# Side-chain changes in a nanobody modelled against a DUF86 protein

The target is a bacterial DUF86 domain-containing protein.

Target sequence: MSPSNVEITKHIFDEIEFILKQTSGIDFLTFSKDGVLQRAVIRSFEIIGEASKKLSVEFKSKYQAIPWKEMAGFRDVLIHDYFGVDIEIVWDIAENQIPKIEPQIKQLIDAEEGRSGQQERINY

Starting nanobody, numbered sequentially along the chain: QVQLQESGGGLVMTGGSLRLSCAVSGRTLSDFNMAWFRQAPGKEREFVSGMLISLGFTYSADSVKDRFTISRDKTKNTVYLQMNSLKPEDTAVYYCAARESGWDYRIRDPESYDYWGQGTQVTVSS

A model of the two together, with the target as the first chain:
Amino acid sequence: MSPSNVEITKHIFDEIEFILKQTSGIDFLTFSKDGVLQRAVIRSFEIIGEASKKLSVEFKSKYQAIPWKEMAGFRDVLIHDYFGVDIEIVWDIAENQIPKIEPQIKQLIDAEEGRSGQQERINY
Amino acid sequence: QVQLQESGGGLVMTGGSLRLSCAVSGRTLSDFNMAWFRQAPGKEREFVSGMLISLGFTYSADSVKDRFTISRDKTKNTVYLQMNSLKPEDTAVYYCAARESGWDYRIRDPESYDYWGQGTQVTVSS
């Protein structure tokens, strides 16, 4: 059985939390010298973008503040240009964009799960 | 309204230097990622150099990376392109471009930029 839009979004959230945790308290110089960390963060971005593509168009249209298209587009660049990846851009997105979308994804998940709970209570 | 105004172009001999300026009005420079593009007659607009303004990371095309330097002055809301060791093949109209800072994996693609200056002519003679 295919996962629901909310379940897919929770996987996106897990990867966002991973990126935040792994880049917390370090600077670009440290990140740029740690090839294992670079690969782990890049893999999380690939998962985020791949998962974003699996969400229904209808679902994504409800949450247009989230940059679904850019998230998917970045994954496409990462998988096609792996050896040419600009590690500075990876760092910039991790440092400056991931913290902005984390609360939006959290709010989306809470809204979808609250709606389901409300609907369930109303029916009983 | 965001406006970009280039200046500093002109005629220069091979081996000479020029400094281009791009003044940004309407919004703060830190909202943007900035780039210089150039277009020679009959050619496509090509990436020259760019900057992620917030973090100060810079990128340059391979053909210019050891000769051109992009920089910024946040207090003047301006980016610069220092062009050294100029060659006749550098002759072009130079454009300043801006895009909202964001998921900036397309910094070399002119179609990813939302705001453009009118351009300044650089002519390098023999």
């Amino acid at each position: 059985m295919s996962p629901s839009n909310v379940e897919i979004t929770k996987h996106i959230f897990d990867e966002i939390e991973f990126i935040l945790k792994q880049t917390s308290g370090i600077d670009f110089l440290t990140f740029s010298k740690d090839g294992v960390l670079q690969r782990a963060v890049i893999r999380s971005f690939e998962i985020i973008g791949e998962a974003s593509k699996k969400l229904s168009v209808e679902f994504k249209s409800k949450y247009q503040a989230i940059p679904w298209k850019e998230m998917a587009g970045f994954r496409d660049v990462l998988i096609h240009d792996y050896f040419g990846v600009d590690i500075e851009i990876v760092w910039d997105i991790a440092e400056n964009q991931i913290p902005k979308i984390e609360p939006q994804i959290k709010q989306l998940i809470d809204a979808e799960e609250g709606r389901s709970g409300q609907q369930e209570r109303i029916n009983y | 309204q965001v406006q970009l105004q280039e200046s500093g172009g002109g005629l220069v001999m091979t081996g000479g230097s020029l400094r281009l300026s791009c003044a940004v009005s309407g919004r703060t420079l830190s909202d943007f990622n900035m780039a210089w593009f150039r277009q020679a007659p009959g050619k496509e607009r090509e990436f020259v150099s760019g900057m992620l303004i917030s973090l100060g990371f810079t990128y340059s095309a391979d053909s210019v990376k050891d000769r051109f330097t992009i920089s910024r002055d946040k207090t003047k809301n301006t980016v610069y392109l220092q062009m050294n060791s100029l060659k006749p093949e550098d002759t072009a109209v130079y454009y300043c471009a801006a895009r909202e800072s964001g998921w900036d994996y397309r910094i070399r693609d002119p179609e990813s930029y939302d705001y453009w200056g009118q351009g300044t002519q650089v002519t390098v003679s023999s």

All structures and binding outcomes here are computed, and none is backed by experiment.

1. Relative to the incumbent, initially the starting nanobody, D104F is predicted to make a much poorer binder. Asp104, in the binder's CDR3 loop, lies near target Asp92, a pairing of like charges. Phenylalanine removes that apparent repulsion but adds a bulky ring, and the variant has no reliable placement on the target. The aspartate may matter in a way its contacts do not reveal.

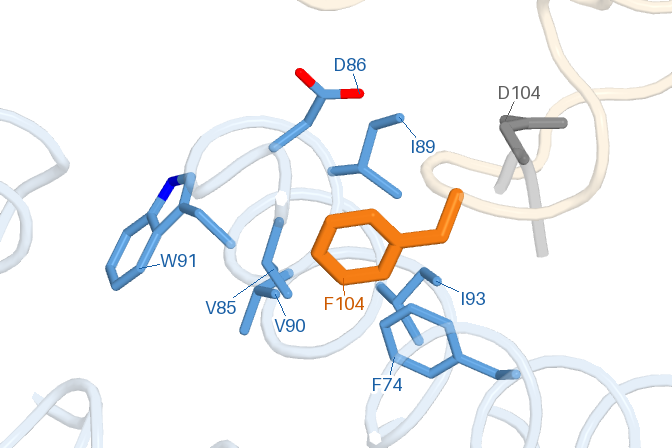
D104F overlaid on the earlier pose near target Phe74, Ile89 and Trp91, with the old side chain gray, the new one orange and target residues blue. The close-ups each come from a single predicted structure, whose polar contacts are dashed; only those that persist from model to model count as bonds in the text.

2. The predicted effect of S101G on binding, judged against the incumbent, is a large reduction. Binder Ser101 in CDR3 only grazes target Gln97, yet with glycine the binding position becomes uncertain. So light a contact does not explain the loss, although a second glycine beside binder Gly102 could loosen the loop.

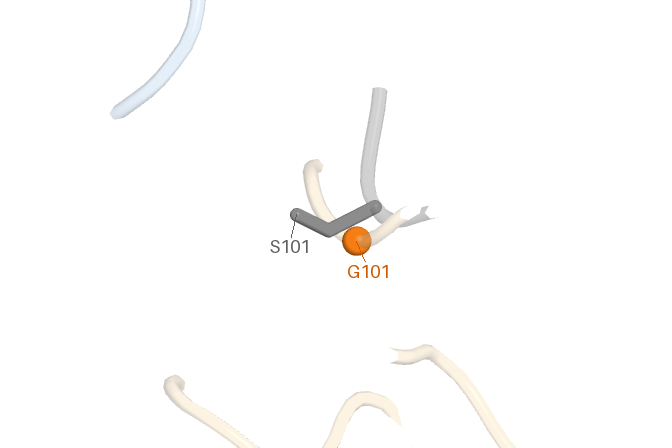
S101G overlaid on the earlier pose, with no target residue close enough to draw.

3. With Y105N on the binder, computed affinity decreases sharply relative to the incumbent. The CDR3 residue Tyr105 rests against target Glu70, Gly73, Phe74 and Val77, along one face of a helix. Asparagine yields no dependable complex, probably because a short polar amide cannot cover this largely nonpolar surface as a ring does.

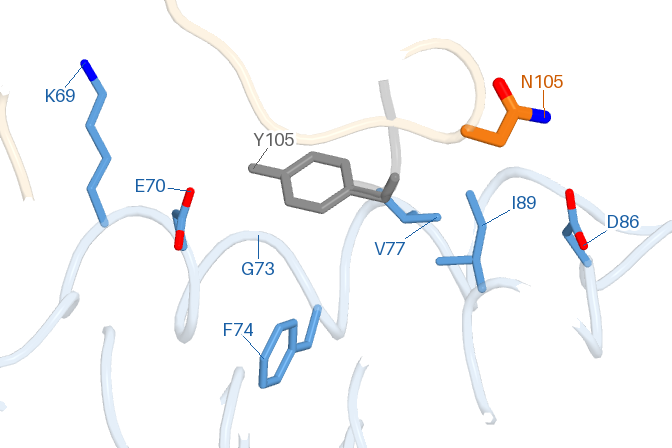
Y105N with target Glu70, Gly73, Phe74 and Val77.

4. The D104E variant is expected to bind the target less tightly than the incumbent. Glutamate keeps the negative charge on a longer side chain. It no longer makes the close approach to target Asp92 and instead brushes target Ile89 and Ile93. Those nonpolar residues offer a carboxylate little, which may contribute to the loss.

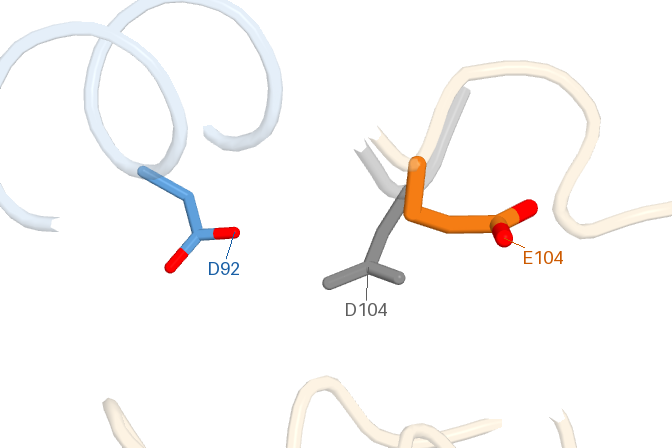
D104E with target Asp92.

5. For the D104R variant, predicted affinity falls steeply relative to the incumbent. Arginine could in principle turn the repulsion between binder Asp104 and target Asp92 into a salt bridge, but no credible binding arrangement emerges. All three replacements are larger than aspartate, and the acidic one costs least, suggesting that both size and charge matter here.

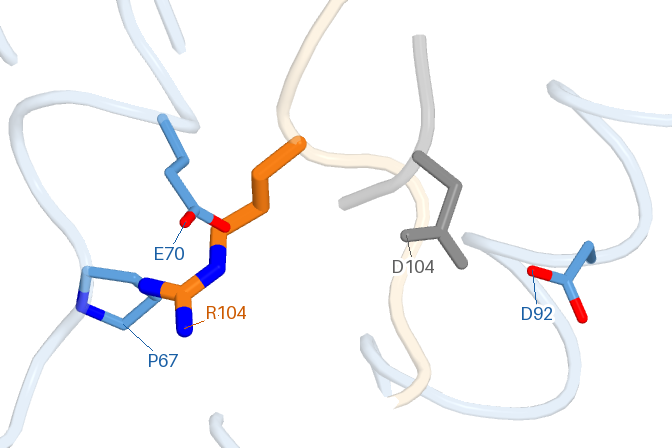
D104R overlaid on the earlier pose, with target Pro67, Glu70 and Asp92.

6. In silico, the W103L variant's affinity declines far below the incumbent's. Trp103 in CDR3 makes the binder's broadest contact, nestling among target Phe45, Pro67, Glu70, Met71, Phe74, Ile93, Gln97 and Ile98. The leucine variant cannot be placed with confidence. Leucine is hydrophobic too, but is probably too small to fill this mostly nonpolar pocket between helices.

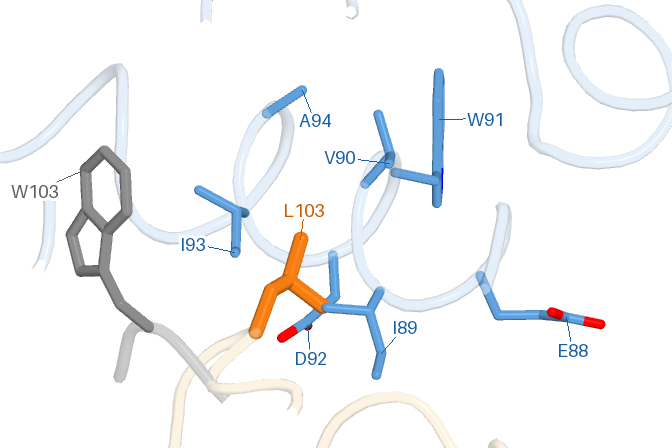
W103L overlaid on the earlier pose, with target Ile89, Trp91, Asp92 and Ile93.

7. Relative to the incumbent, G102Q makes the nanobody a far poorer binder in the model. Binder Gly102, just before Trp103, lightly touches target Asp92, Ile93 and Gln97. With glutamine, the complex is poorly defined. A side chain may crowd this close approach, or the loop may need a backbone turn that glycine adopts most easily.

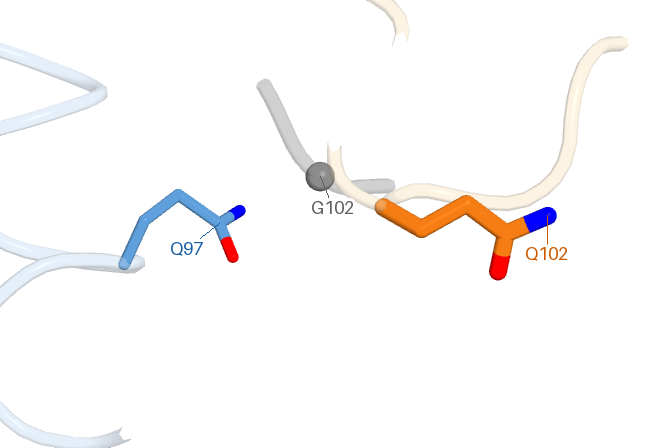
G102Q with target Gln97.

8. The effect of Y59F on predicted binding, judged against the incumbent, is an improvement. Tyr59 in the binder's CDR2 lies against target Asp86 and Glu88. Phenylalanine keeps both contacts and also meets target Ile89. Losing the hydroxyl may let the ring settle against this nonpolar neighbour. The Y59F variant becomes the incumbent.

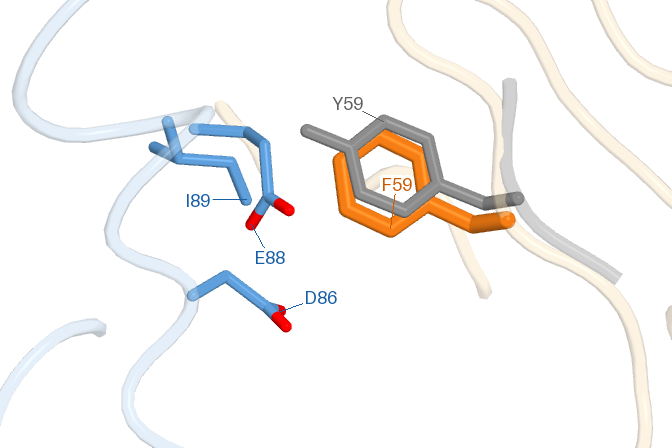
Y59F with target Asp86, Glu88 and Ile89.

9. With Y105N now made alongside Phe59, modelled affinity decreases greatly relative to the incumbent. In this background, binder Tyr105 sits differently, contacting target Phe74, Ile89, Asp92 and Ile93 and forming a hydrogen bond to Asp92. Asparagine again leaves the placement unresolved. Contact with target Phe74 is common to both tyrosine arrangements, supporting the inference that the ring matters.

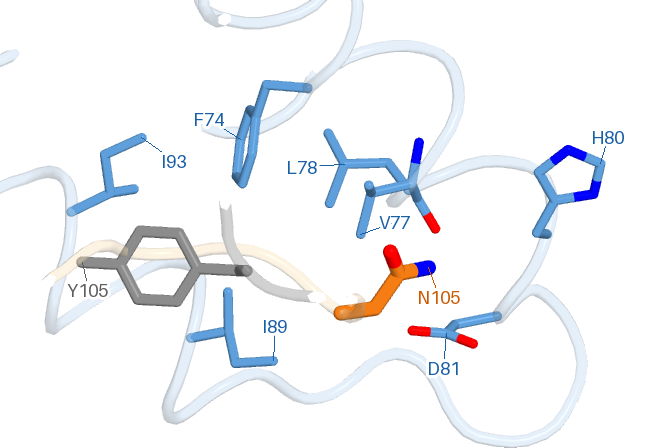
Y105N overlaid on the earlier pose, with target Phe74, Val77, Ile89 and Ile93.

10. The R108M variant is predicted to bind much less tightly than the incumbent. Arg108 in CDR3 forms a salt bridge with Asp86 in a target loop. Methionine is also long and flexible but has no charge, and the variant finds no convincing position on the target. The ion pair probably helps anchor the binder.

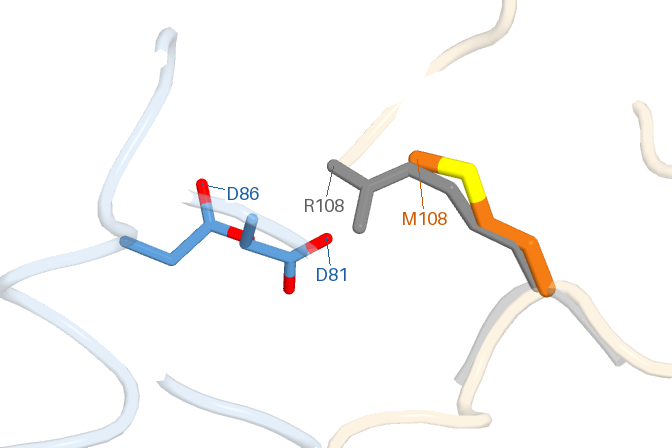
R108M overlaid on the earlier pose, with target Asp81 and Asp86.

11. For the L55I variant, computed affinity falls markedly relative to the incumbent. Leu55 in CDR2 leans on target Asp92 and Glu95. With isoleucine the whole binder shifts, and this residue meets target Gly73 and Val77 instead. Isoleucine branches closer to the backbone and may disturb the loop, although the contacts alone do not establish why the binder moves.

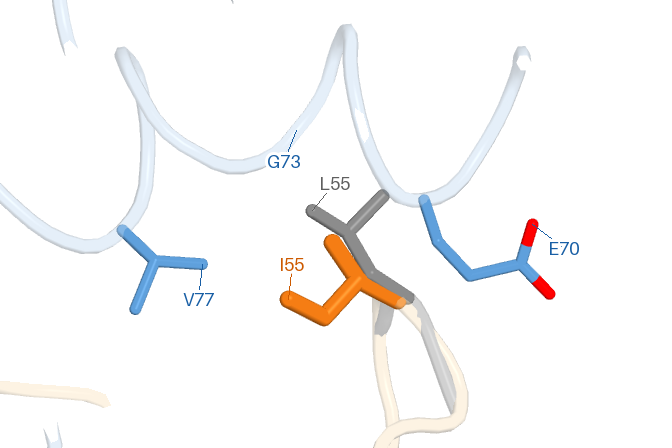
L55I with the old binder overlaid on the new pose, near target Glu70, Gly73 and Val77.

12. In silico, the W103Y variant's affinity drops well below the incumbent's. Binder Trp103 occupies the same pocket as in step 6, here also reaching target Ile101. Tyrosine retains an aromatic ring but gives no trustworthy complex. Together with the leucine result, this suggests that the pocket needs the size and shape of tryptophan's fused rings.

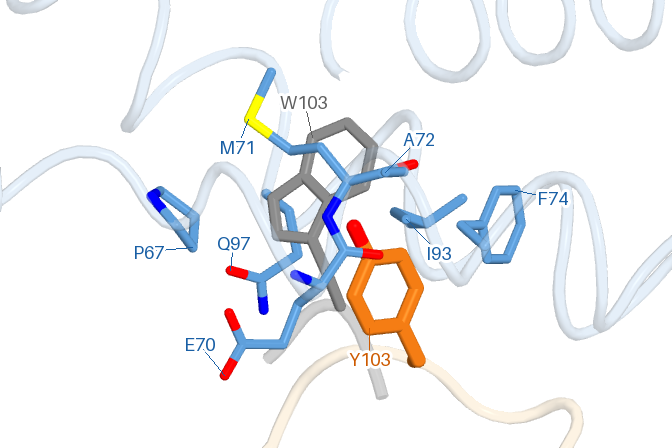
W103Y overlaid on the earlier pose, with target Pro67, Met71, Phe74 and Ile93.

13. Relative to the incumbent, F57R is predicted to make a far weaker binder. Phe57 in CDR2 lies against target Phe28, Glu88, Trp91 and Asp92. Arginine might pair with either acid, yet the binder's position becomes indeterminate. Contact with the target's aromatic rings appears more valuable here than a complementary charge.

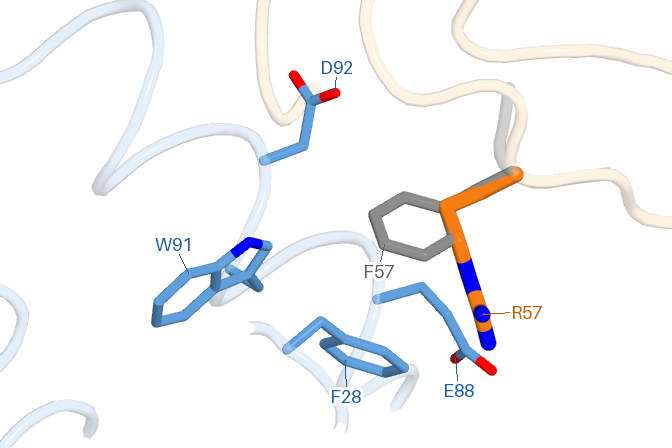
F57R overlaid on the earlier pose, with target Phe28, Glu88, Trp91 and Asp92.

14. The modelled effect of L55S on binding, judged against the incumbent, is an improvement. Where binder Leu55 presses on target Asp92 and Glu95, serine only skims Asp92. A small polar side chain may suit this acidic edge better than leucine or isoleucine, since it leaves the carboxylates more open to water. The new incumbent carries L55S and Y59F.

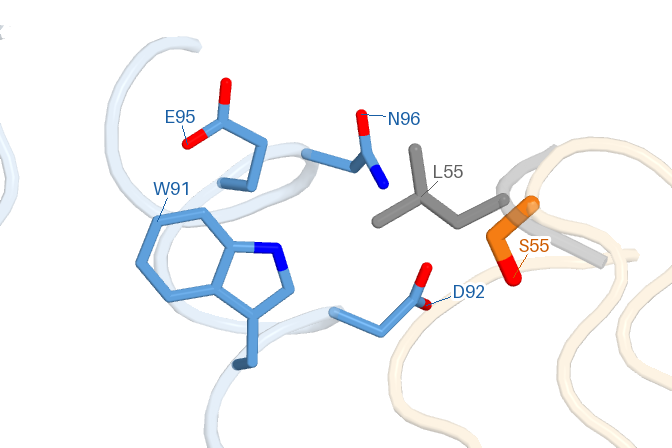
L55S with target Trp91, Asp92, Glu95 and Asn96.

15. With F59Y on the binder, predicted affinity decreases substantially relative to the incumbent. This change restores the original CDR2 tyrosine while keeping Ser55. Both rings contact target Asp86, Glu88 and Ile89, so the contacts do not explain the difference. The result agrees with step 8 in favoring phenylalanine, but shows that reaching Ile89 is not enough.

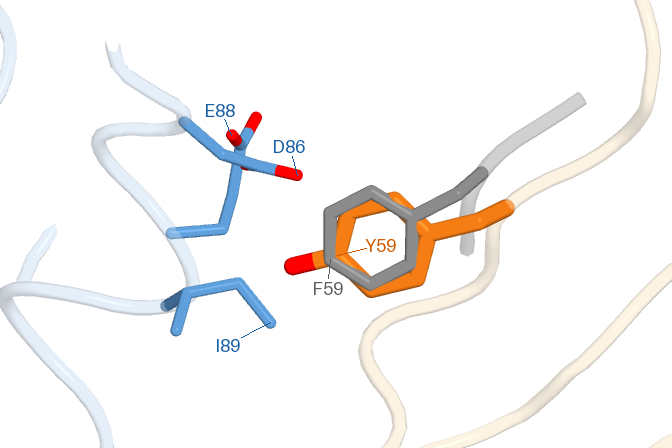
F59Y with target Asp86, Glu88 and Ile89.

16. The F57L variant is expected to bind far less tightly than the incumbent. Binder Phe57 contacts target Phe28, Glu88 and Trp91, whereas leucine retains only Glu88. Both aromatic partners are lost although the side chain remains hydrophobic. As with arginine, the likely cause is the absence of a flat ring that spans them.

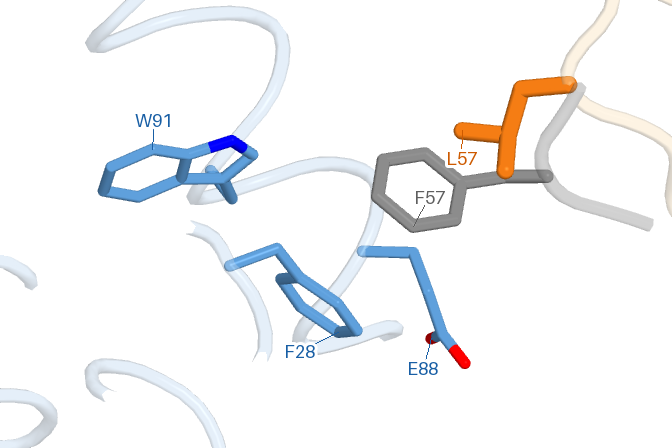
F57L with target Phe28, Glu88 and Trp91.

The best design overall is the incumbent from step 14, carrying L55S and Y59F. Its interface is modelled with confidence, and it is predicted to bind far better than the starting nanobody.

Final sequence: QVQLQESGGGLVMTGGSLRLSCAVSGRTLSDFNMAWFRQAPGKEREFVSGMLISSGFTFSADSVKDRFTISRDKTKNTVYLQMNSLKPEDTAVYYCAARESGWDYRIRDPESYDYWGQGTQVTVSS

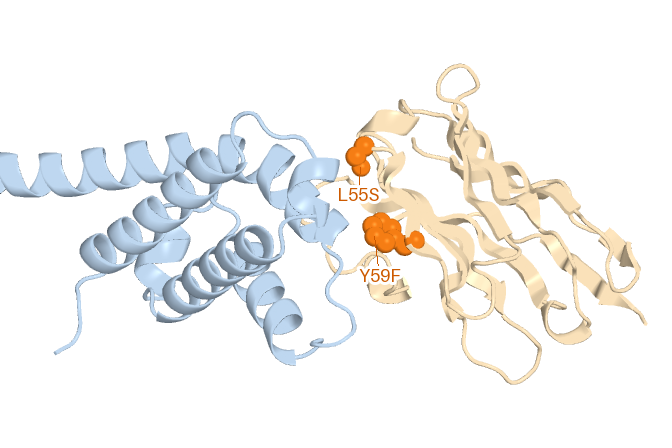
The final complex, with the target pale blue, the binder pale orange and the changed side chains, Ser55 and Phe59, as orange spheres.

Against this target, the predictions favor a binder built around aromatic side chains and a salt bridge. In CDR3, Trp103 fills the pocket lined by target Phe45, Met71, Phe74 and Ile93, Tyr105 covers the adjoining helix face, and positively charged Arg108 pairs with target Asp86. In CDR2, Phe57 spans target Phe28 and Trp91, and position 59 does better with phenylalanine than tyrosine beside target Asp86, Glu88 and Ile89. Near target Asp92, small polar serine is preferred at binder position 55, while binder Leu52 keeps a contact that no step tests.

The predictions disfavor smaller side chains at binder position 103, loss of the ring at 57 or 105, loss of the charge at 108, and isoleucine at 55. They also favor keeping binder Ser101, Gly102 and Asp104, whose contacts look slight or even repulsive, yet where every replacement tried lowers computed affinity.